A site made largely of β-strands poses an awkward chemical problem, because aliphatic side chains, charged groups and backbone amides lie side by side, and a binder must pay for every polar group it takes out of water. Here such a site belonged to a CopG family ribbon-helix-helix protein from Bacillota, and the binder was a 123-residue nanobody. All complexes were modeled, and the binding outcomes were predicted from those models rather than measured.

The target sequence was: MATTNITVRLEDFLLDQVDDYCKKNEITRSDLIRNSLLEKLKEPDILQVSEADIKSKIEKSYKLLDINFETQKFIVAKGVRSISFSYELQDNNKQLVIRDSIGRIVQIISML

The starting nanobody was: QLQLQESGPGLVKPSETLSLTCTVSGGSISTRGYEWGWIRQPPGKGLEWIGHIFNTRITIYNPSLENRVTISVDTSKNQFSLKLSSVTAADTAVYYCARRYVSPDYPPGPVYRGQGTLVTVSS

Predicted starting complex, target first:
């Protein structure tokens, strides 16, 4: 397992803060630096969302008539009218963004 | 070519149930993506949707009427029907059956309606 040493210069006040944190949390300077870099560089946590999850969330807010998962469009009843919307998952699938036919956001639904 | 024909009694007594049937020819009511419904026009007033049924299974009613209205489908006869209970003189109108294409991918299509039938609620 190949490792490489690196050296950084820190201001005295920052090093004091690092040492206080390491003492409180019972970790080494190397542990703190390595874990902080891993956290900064890690891939975003993407929520697993199925088509059934999307449909279920939409049905809680709308009287759903039909949905096309390939085009990401659905049509709902409001009174006697039928209204088309589109949806898009955003923020690592944690938000379901609903837009009207001219692209304006009309609702954002948490997938969590 | 698609045709919609309303049928039913032209006179209904107050407090009774108005019952109409729409016979569809030149197309199938089971075709995916269509809503089939009822519109009425009281004398001197505008058109008012009563309700419709989508894909023969999802009913949508005008909230002002929903406790009195039932729309149903008989696919074997290619017909759908309206029942409006507890009628009053305010329910006197020309009644039309109608069809509209509805899709998530396209704007709703134009309304195709029948010629209409006058129903009078008479005491």

Residues were numbered sequentially along each chain, without an antibody scheme. Each step mutated the current lead, the best nanobody so far, and was judged against it.

With glutamate in place of Arg100 in CDR3, the binder's predicted hold on the target loosened. The arginine had only grazed target Val80 and Ser82, and the variant could not be placed reliably, so contacts did not explain the cost of reversing the charge.

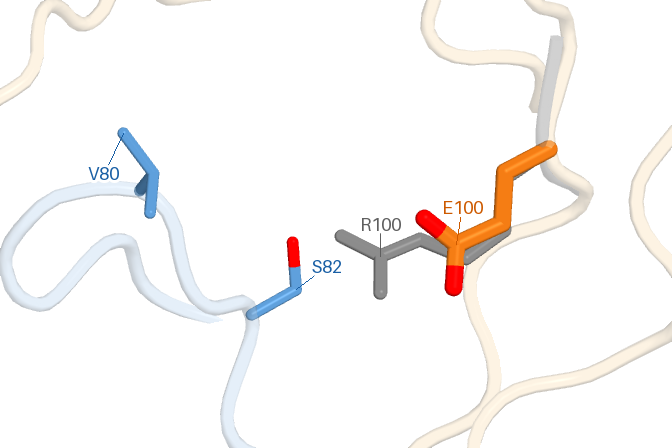
Glutamate (new, orange) in place of Arg100 (old, gray), overlaid on the earlier pose near target Val80 and Ser82 (blue). Each close-up shows one of several predicted models, with close polar atoms joined by dashes; a bond that most other predictions lack is treated as absent in the text.

Aspartate in place of Ser103, also in CDR3, reduced computed binding. The serine had made marginal contact with target Ile75. A carboxylate may have been unwelcome near that hydrocarbon, although the variant's pose was uncertain.

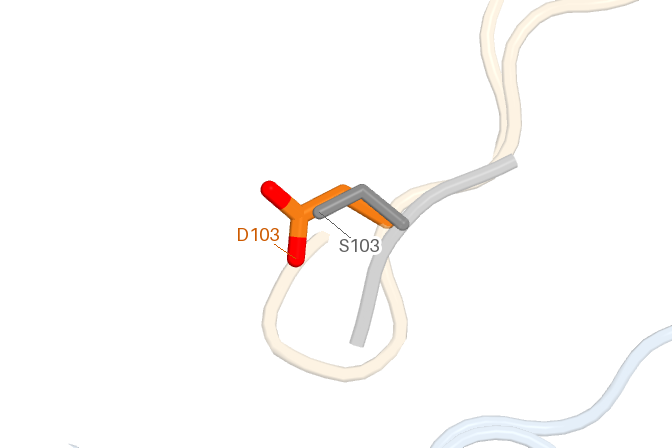
Aspartate in place of Ser103, overlaid on the earlier pose, with no target residue close enough to draw.

For methionine in place of Val102 in CDR3, affinity was estimated to be close to that of the current lead. Valine had rested against target Ile75, whereas the longer, more flexible methionine gave no dependable pose. Valine was retained.

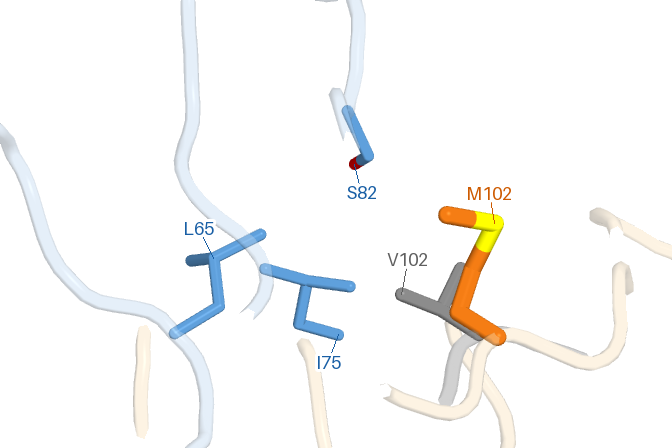
Methionine in place of Val102, with target Leu65, Ile75 and Ser82.

Tyrosine in place of His52 in CDR2 was predicted to strengthen binding greatly, and this variant became the current lead. Histidine had hydrogen-bonded to the backbone of target Val80; tyrosine instead packed against that valine and hydrogen-bonded to target Ser82. A larger ring tipped with a hydroxyl plausibly suited this mixed surface, even though binder Thr59 lost its backbone hydrogen bond to target Lys63.

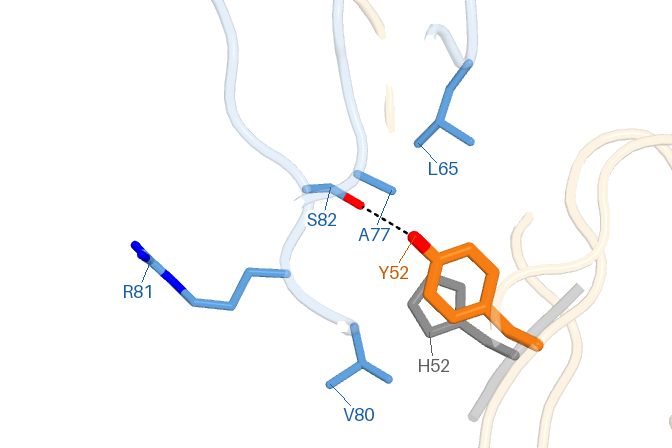
Tyrosine in place of His52, with target Leu65, Ala77, Val80 and Ser82.

With asparagine in place of Glu35 in CDR1 and leucine in place of Ser103, the modeled hold loosened sharply. Glutamate had hydrogen-bonded to target Ser82, and serine had skimmed target Ile75 and Ser84. No reliable complex emerged, and the effects of the two mutations could not be separated.

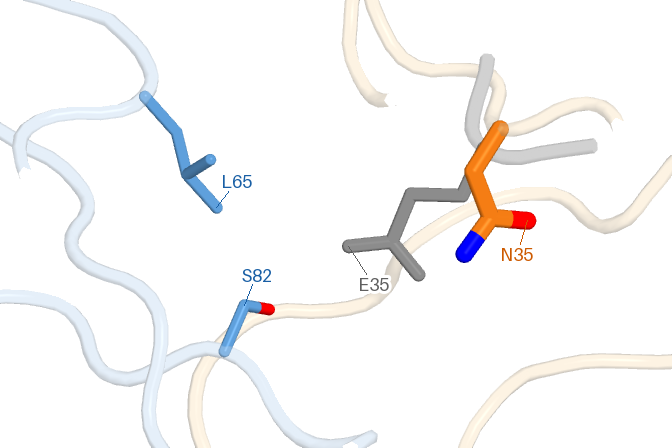
Asparagine in place of Glu35, with target Leu65 and Ser82.

Arginine in place of Tyr52, together with leucine in place of Ile60 in CDR2, greatly reduced predicted binding. The tyrosine had engaged target Val80 and Ser82, and the isoleucine had lain against target Lys63, Leu65 and Ala77. Either the new charge or the shifted branching could have disturbed this packing, but the new contacts were unresolved.

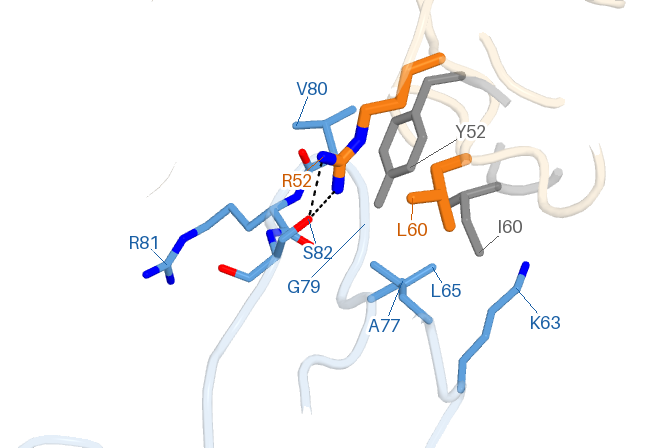
Arginine in place of Tyr52 and leucine in place of Ile60, with target Lys63, Leu65, Ala77 and Val80.

The variant with valine in place of Phe54 in CDR2 and tryptophan in place of Val102 had a far lower estimated affinity than the current lead. Phenylalanine had covered target Leu65 and Asp66, while binder Val102 had met target Ile75. Shrinking one side chain and enlarging the other may have spoiled the fit, and no convincing pose was found.

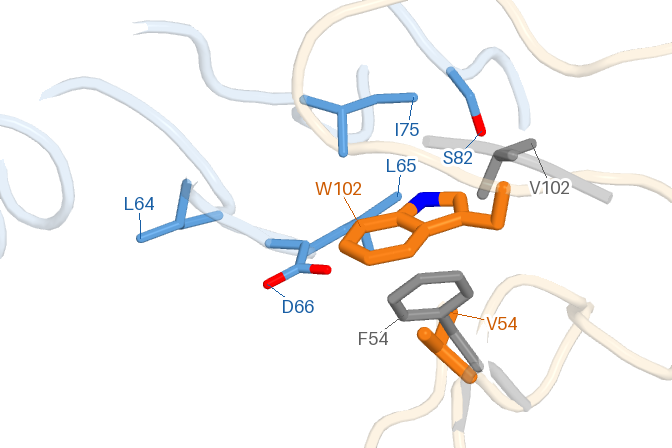
Valine in place of Phe54 and tryptophan in place of Val102, overlaid on the earlier pose near target Leu65, Asp66 and Ile75.

Glutamate in place of Ile58 in CDR2 was predicted to weaken binding severely. Isoleucine had packed against target Leu65. Although the variant's placement was doubtful, the loss was consistent with the cost of setting a charge against a nonpolar side chain.

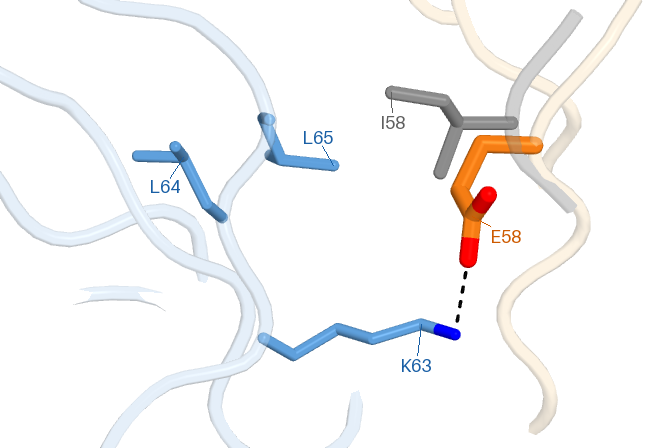
Glutamate in place of Ile58, with target Lys63, Leu64 and Leu65.

With valine in place of Ile60 and isoleucine in place of Val102, the predicted hold tightened, and both mutations were carried forward. Val60 kept target Lys63 and Ala77 but gave up Leu65, Ile102 still met target Ile75, and binder Thr59 regained its backbone hydrogen bond to target Lys63. Removing a carbon at one position and adding one at the other may have seated the loops better, but neither mutation could be credited alone.

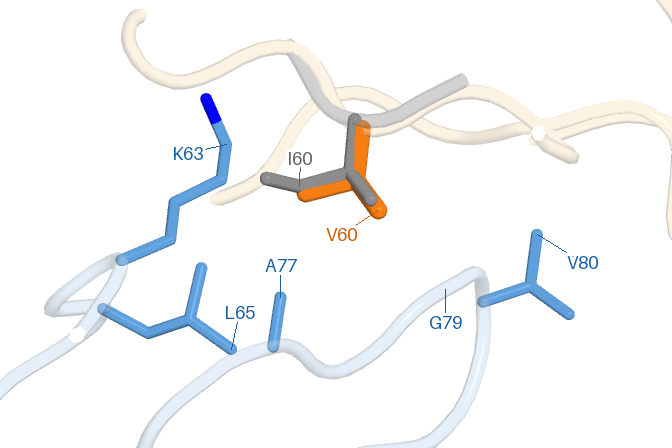
Valine in place of Ile60, with target Lys63, Leu65 and Ala77.

Tryptophan in place of Phe54 reduced computed binding by a wide margin. Like the phenyl ring, the indole lay against target Leu65 and Asp66, and it added a hydrogen bond to the Leu65 backbone. These contacts did not account for the loss, though the extra bulk may have been hard to accommodate.

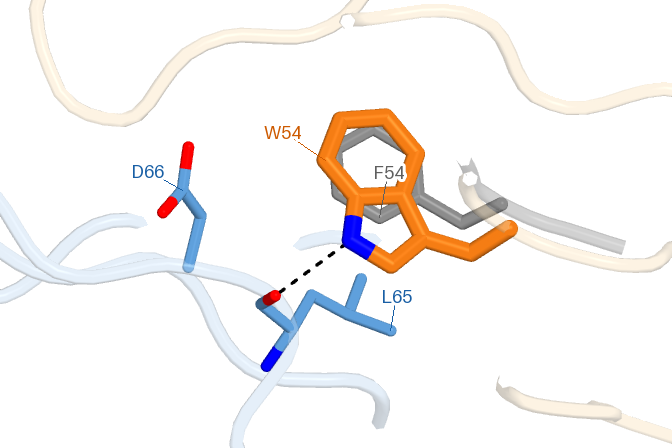
Tryptophan in place of Phe54, with target Leu65 and Asp66.

For histidine in place of Phe54 combined with asparagine in place of Val60, estimated affinity fell far below that of the current lead. The original side chains had offered nonpolar surface to target Leu65 and Asp66 and to Lys63 and Ala77, respectively. Their polar replacements, which gave no trustworthy pose, were presumably costlier to bury.

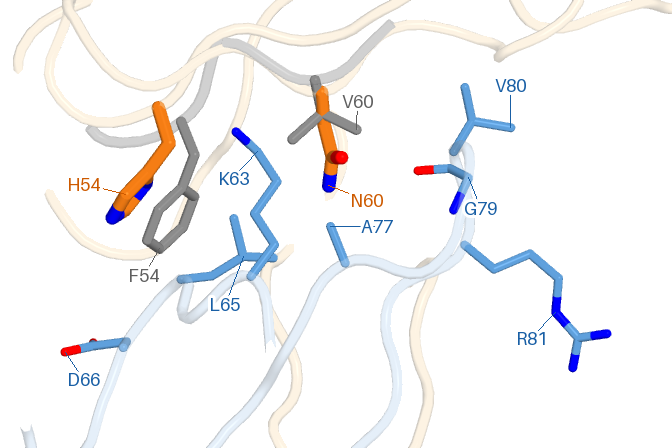
Histidine in place of Phe54 and asparagine in place of Val60, overlaid on the earlier pose near target Lys63, Leu65, Asp66 and Ala77.

In the next step, leucine in place of Glu35 was predicted to strengthen binding, and it entered the current lead. The hydrogen bond to target Ser82 disappeared, and leucine made no persistent contact with the target. The gain was therefore probably indirect, perhaps because partly burying the carboxylate had cost more than its hydrogen bond returned.

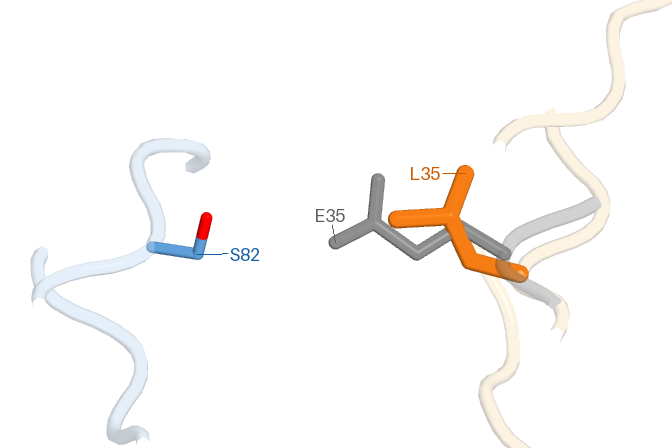
Leucine in place of Glu35, with target Ser82.

With tryptophan in place of Phe54 and methionine in place of Ile58, the modeled hold became much looser. Tryptophan kept target Leu65 and hydrogen-bonded to its backbone but left Asp66, while position 58 moved from target Leu65 to Lys63. In CDR3, Pro104 also lost contact with target Ile67, suggesting that the disturbance spread beyond CDR2.

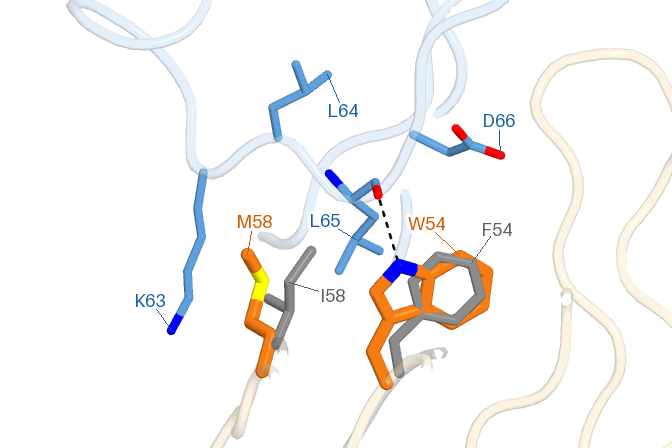
Tryptophan in place of Phe54 and methionine in place of Ile58, with target Lys63, Leu65 and Asp66.

Histidine in place of Tyr52, a return to the starting residue, reduced predicted binding. In the current lead, tyrosine packed against target Val80 without its earlier bond to Ser82, whereas histidine scarcely reached the valine. This suggested that covering target Val80 was an important part of tyrosine's advantage.

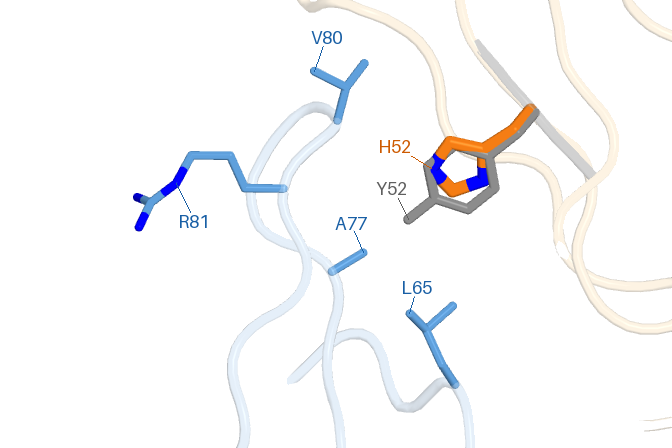
Histidine in place of Tyr52, with target Leu65, Ala77, Val80 and Arg81.

When tryptophan in place of Phe54 was tried alone on the lead carrying Leu35, estimated affinity was lower. Packing against target Leu65 and Asp66 persisted, but the salt bridge from Arg32 in CDR1 to target Asp66 was lost. The larger ring may have unsettled that neighboring pair.

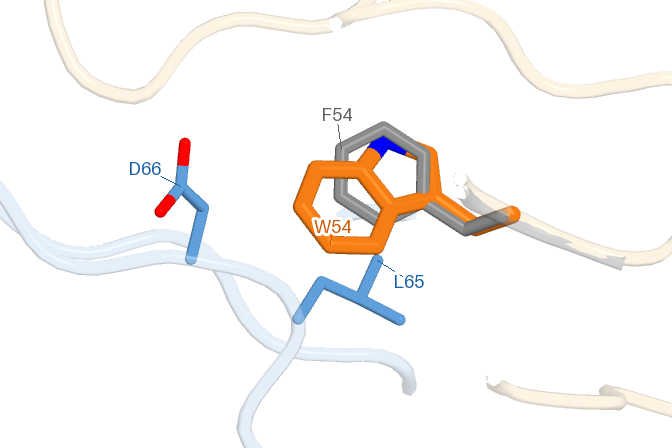
Tryptophan in place of Phe54, beside target Leu65 and Asp66.

Tryptophan in place of Tyr52 was predicted to leave binding about unchanged. The indole preserved packing against target Val80, hydrogen-bonded to its backbone and also reached target Leu65. This position apparently had room for a larger aromatic, but the added contacts brought no clear gain, and tyrosine stayed.

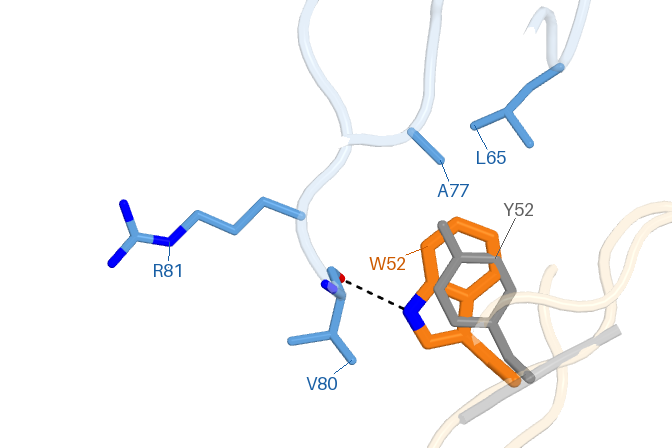
Tryptophan in place of Tyr52, with target Leu65, Ala77, Val80 and Arg81.

With valine in place of Tyr52 and glutamine in place of Asp105 in CDR3, the computed hold slackened greatly. Tyrosine had covered target Val80, and aspartate had both packed against and hydrogen-bonded to target Asn68 and Thr71. Valine may have been too short, or glutamine mismatched in length and charge; the uncertain model could not distinguish these possibilities.

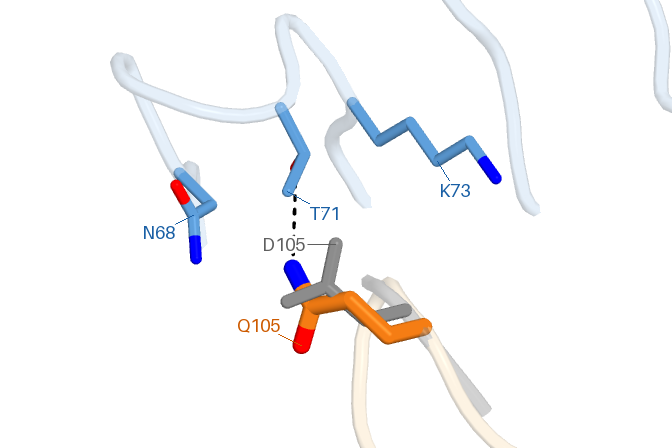
Glutamine in place of Asp105, with target Asn68, Thr71 and Lys73.

Threonine in place of Ile102 reduced expected binding. Both side chains touched target Ile75, but threonine is smaller and carries a hydroxyl, which probably made it a poorer partner for a hydrocarbon.

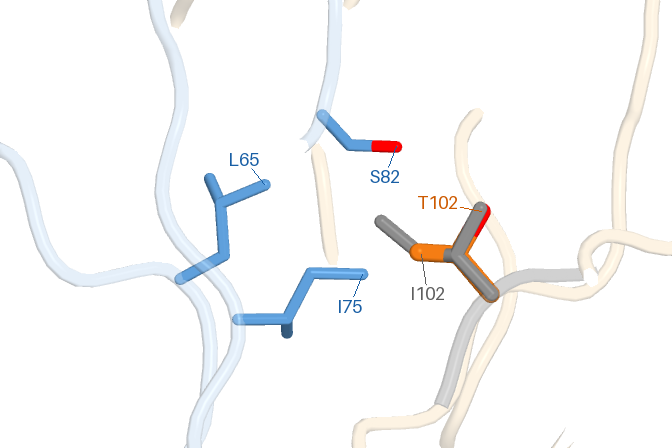
Threonine in place of Ile102, with target Leu65, Ile75 and Ser82.

For leucine in place of Val60 with tyrosine in place of Pro104, affinity was estimated to be far lower than that of the current lead. Valine had met target Lys63 and Ala77, and proline had nestled among target Asp66, Ile67, Lys73, Phe74 and Ile75. Either larger residue could have crowded its site, although the variant had no reliable pose to show this.

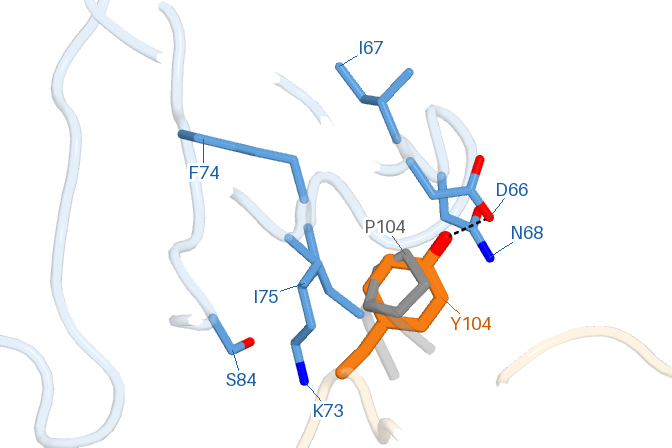
Tyrosine in place of Pro104, with target Asp66, Ile67, Lys73, Phe74 and Ile75.

The best design overall carried leucine in place of Glu35, tyrosine in place of His52, valine in place of Ile60 and isoleucine in place of Val102. Its interface was modeled with confidence, and it was predicted to bind far better than the starting nanobody.

Its sequence was: QLQLQESGPGLVKPSETLSLTCTVSGGSISTRGYLWGWIRQPPGKGLEWIGYIFNTRITVYNPSLENRVTISVDTSKNQFSLKLSSVTAADTAVYYCARRYISPDYPPGPVYRGQGTLVTVSS

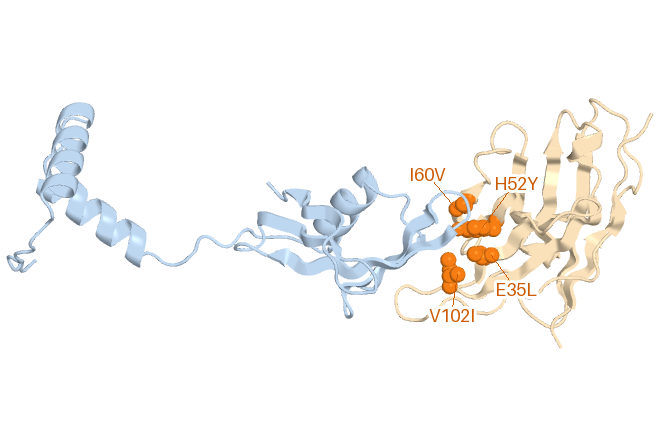
The whole final complex, with the target pale blue, the binder pale orange and the side chains that differ from the start as orange spheres.

Taken together, the predictions favored closely fitted nonpolar side chains over target Leu65, Ile75, Ala77 and Val80. On the binder, this meant a large aromatic at 52, either tyrosine or tryptophan, phenylalanine at 54, isoleucine at 58, and valine at 60 paired with isoleucine at 102. Leucine was preferred to glutamate at 35. The favored design also kept compact Pro104 against the target strands, and framework Trp49 and Pro63 against target Val80 and Gly79. Its polar contacts ran from binder Arg32 to target Asp66, from binder Asp105 to target Asn68 and Thr71, and through a backbone hydrogen bond between binder Thr59 and target Lys63.

The predictions disfavored acidic residues at binder positions 58, 100 and 103, histidine at 52, tryptophan at 54 and threonine at 102. Leucine at 60 and replacements at 104 or 105 were suspect, but were tested only alongside other mutations. In these models, a side chain's size and polarity were a better guide than whether it added a hydrogen bond.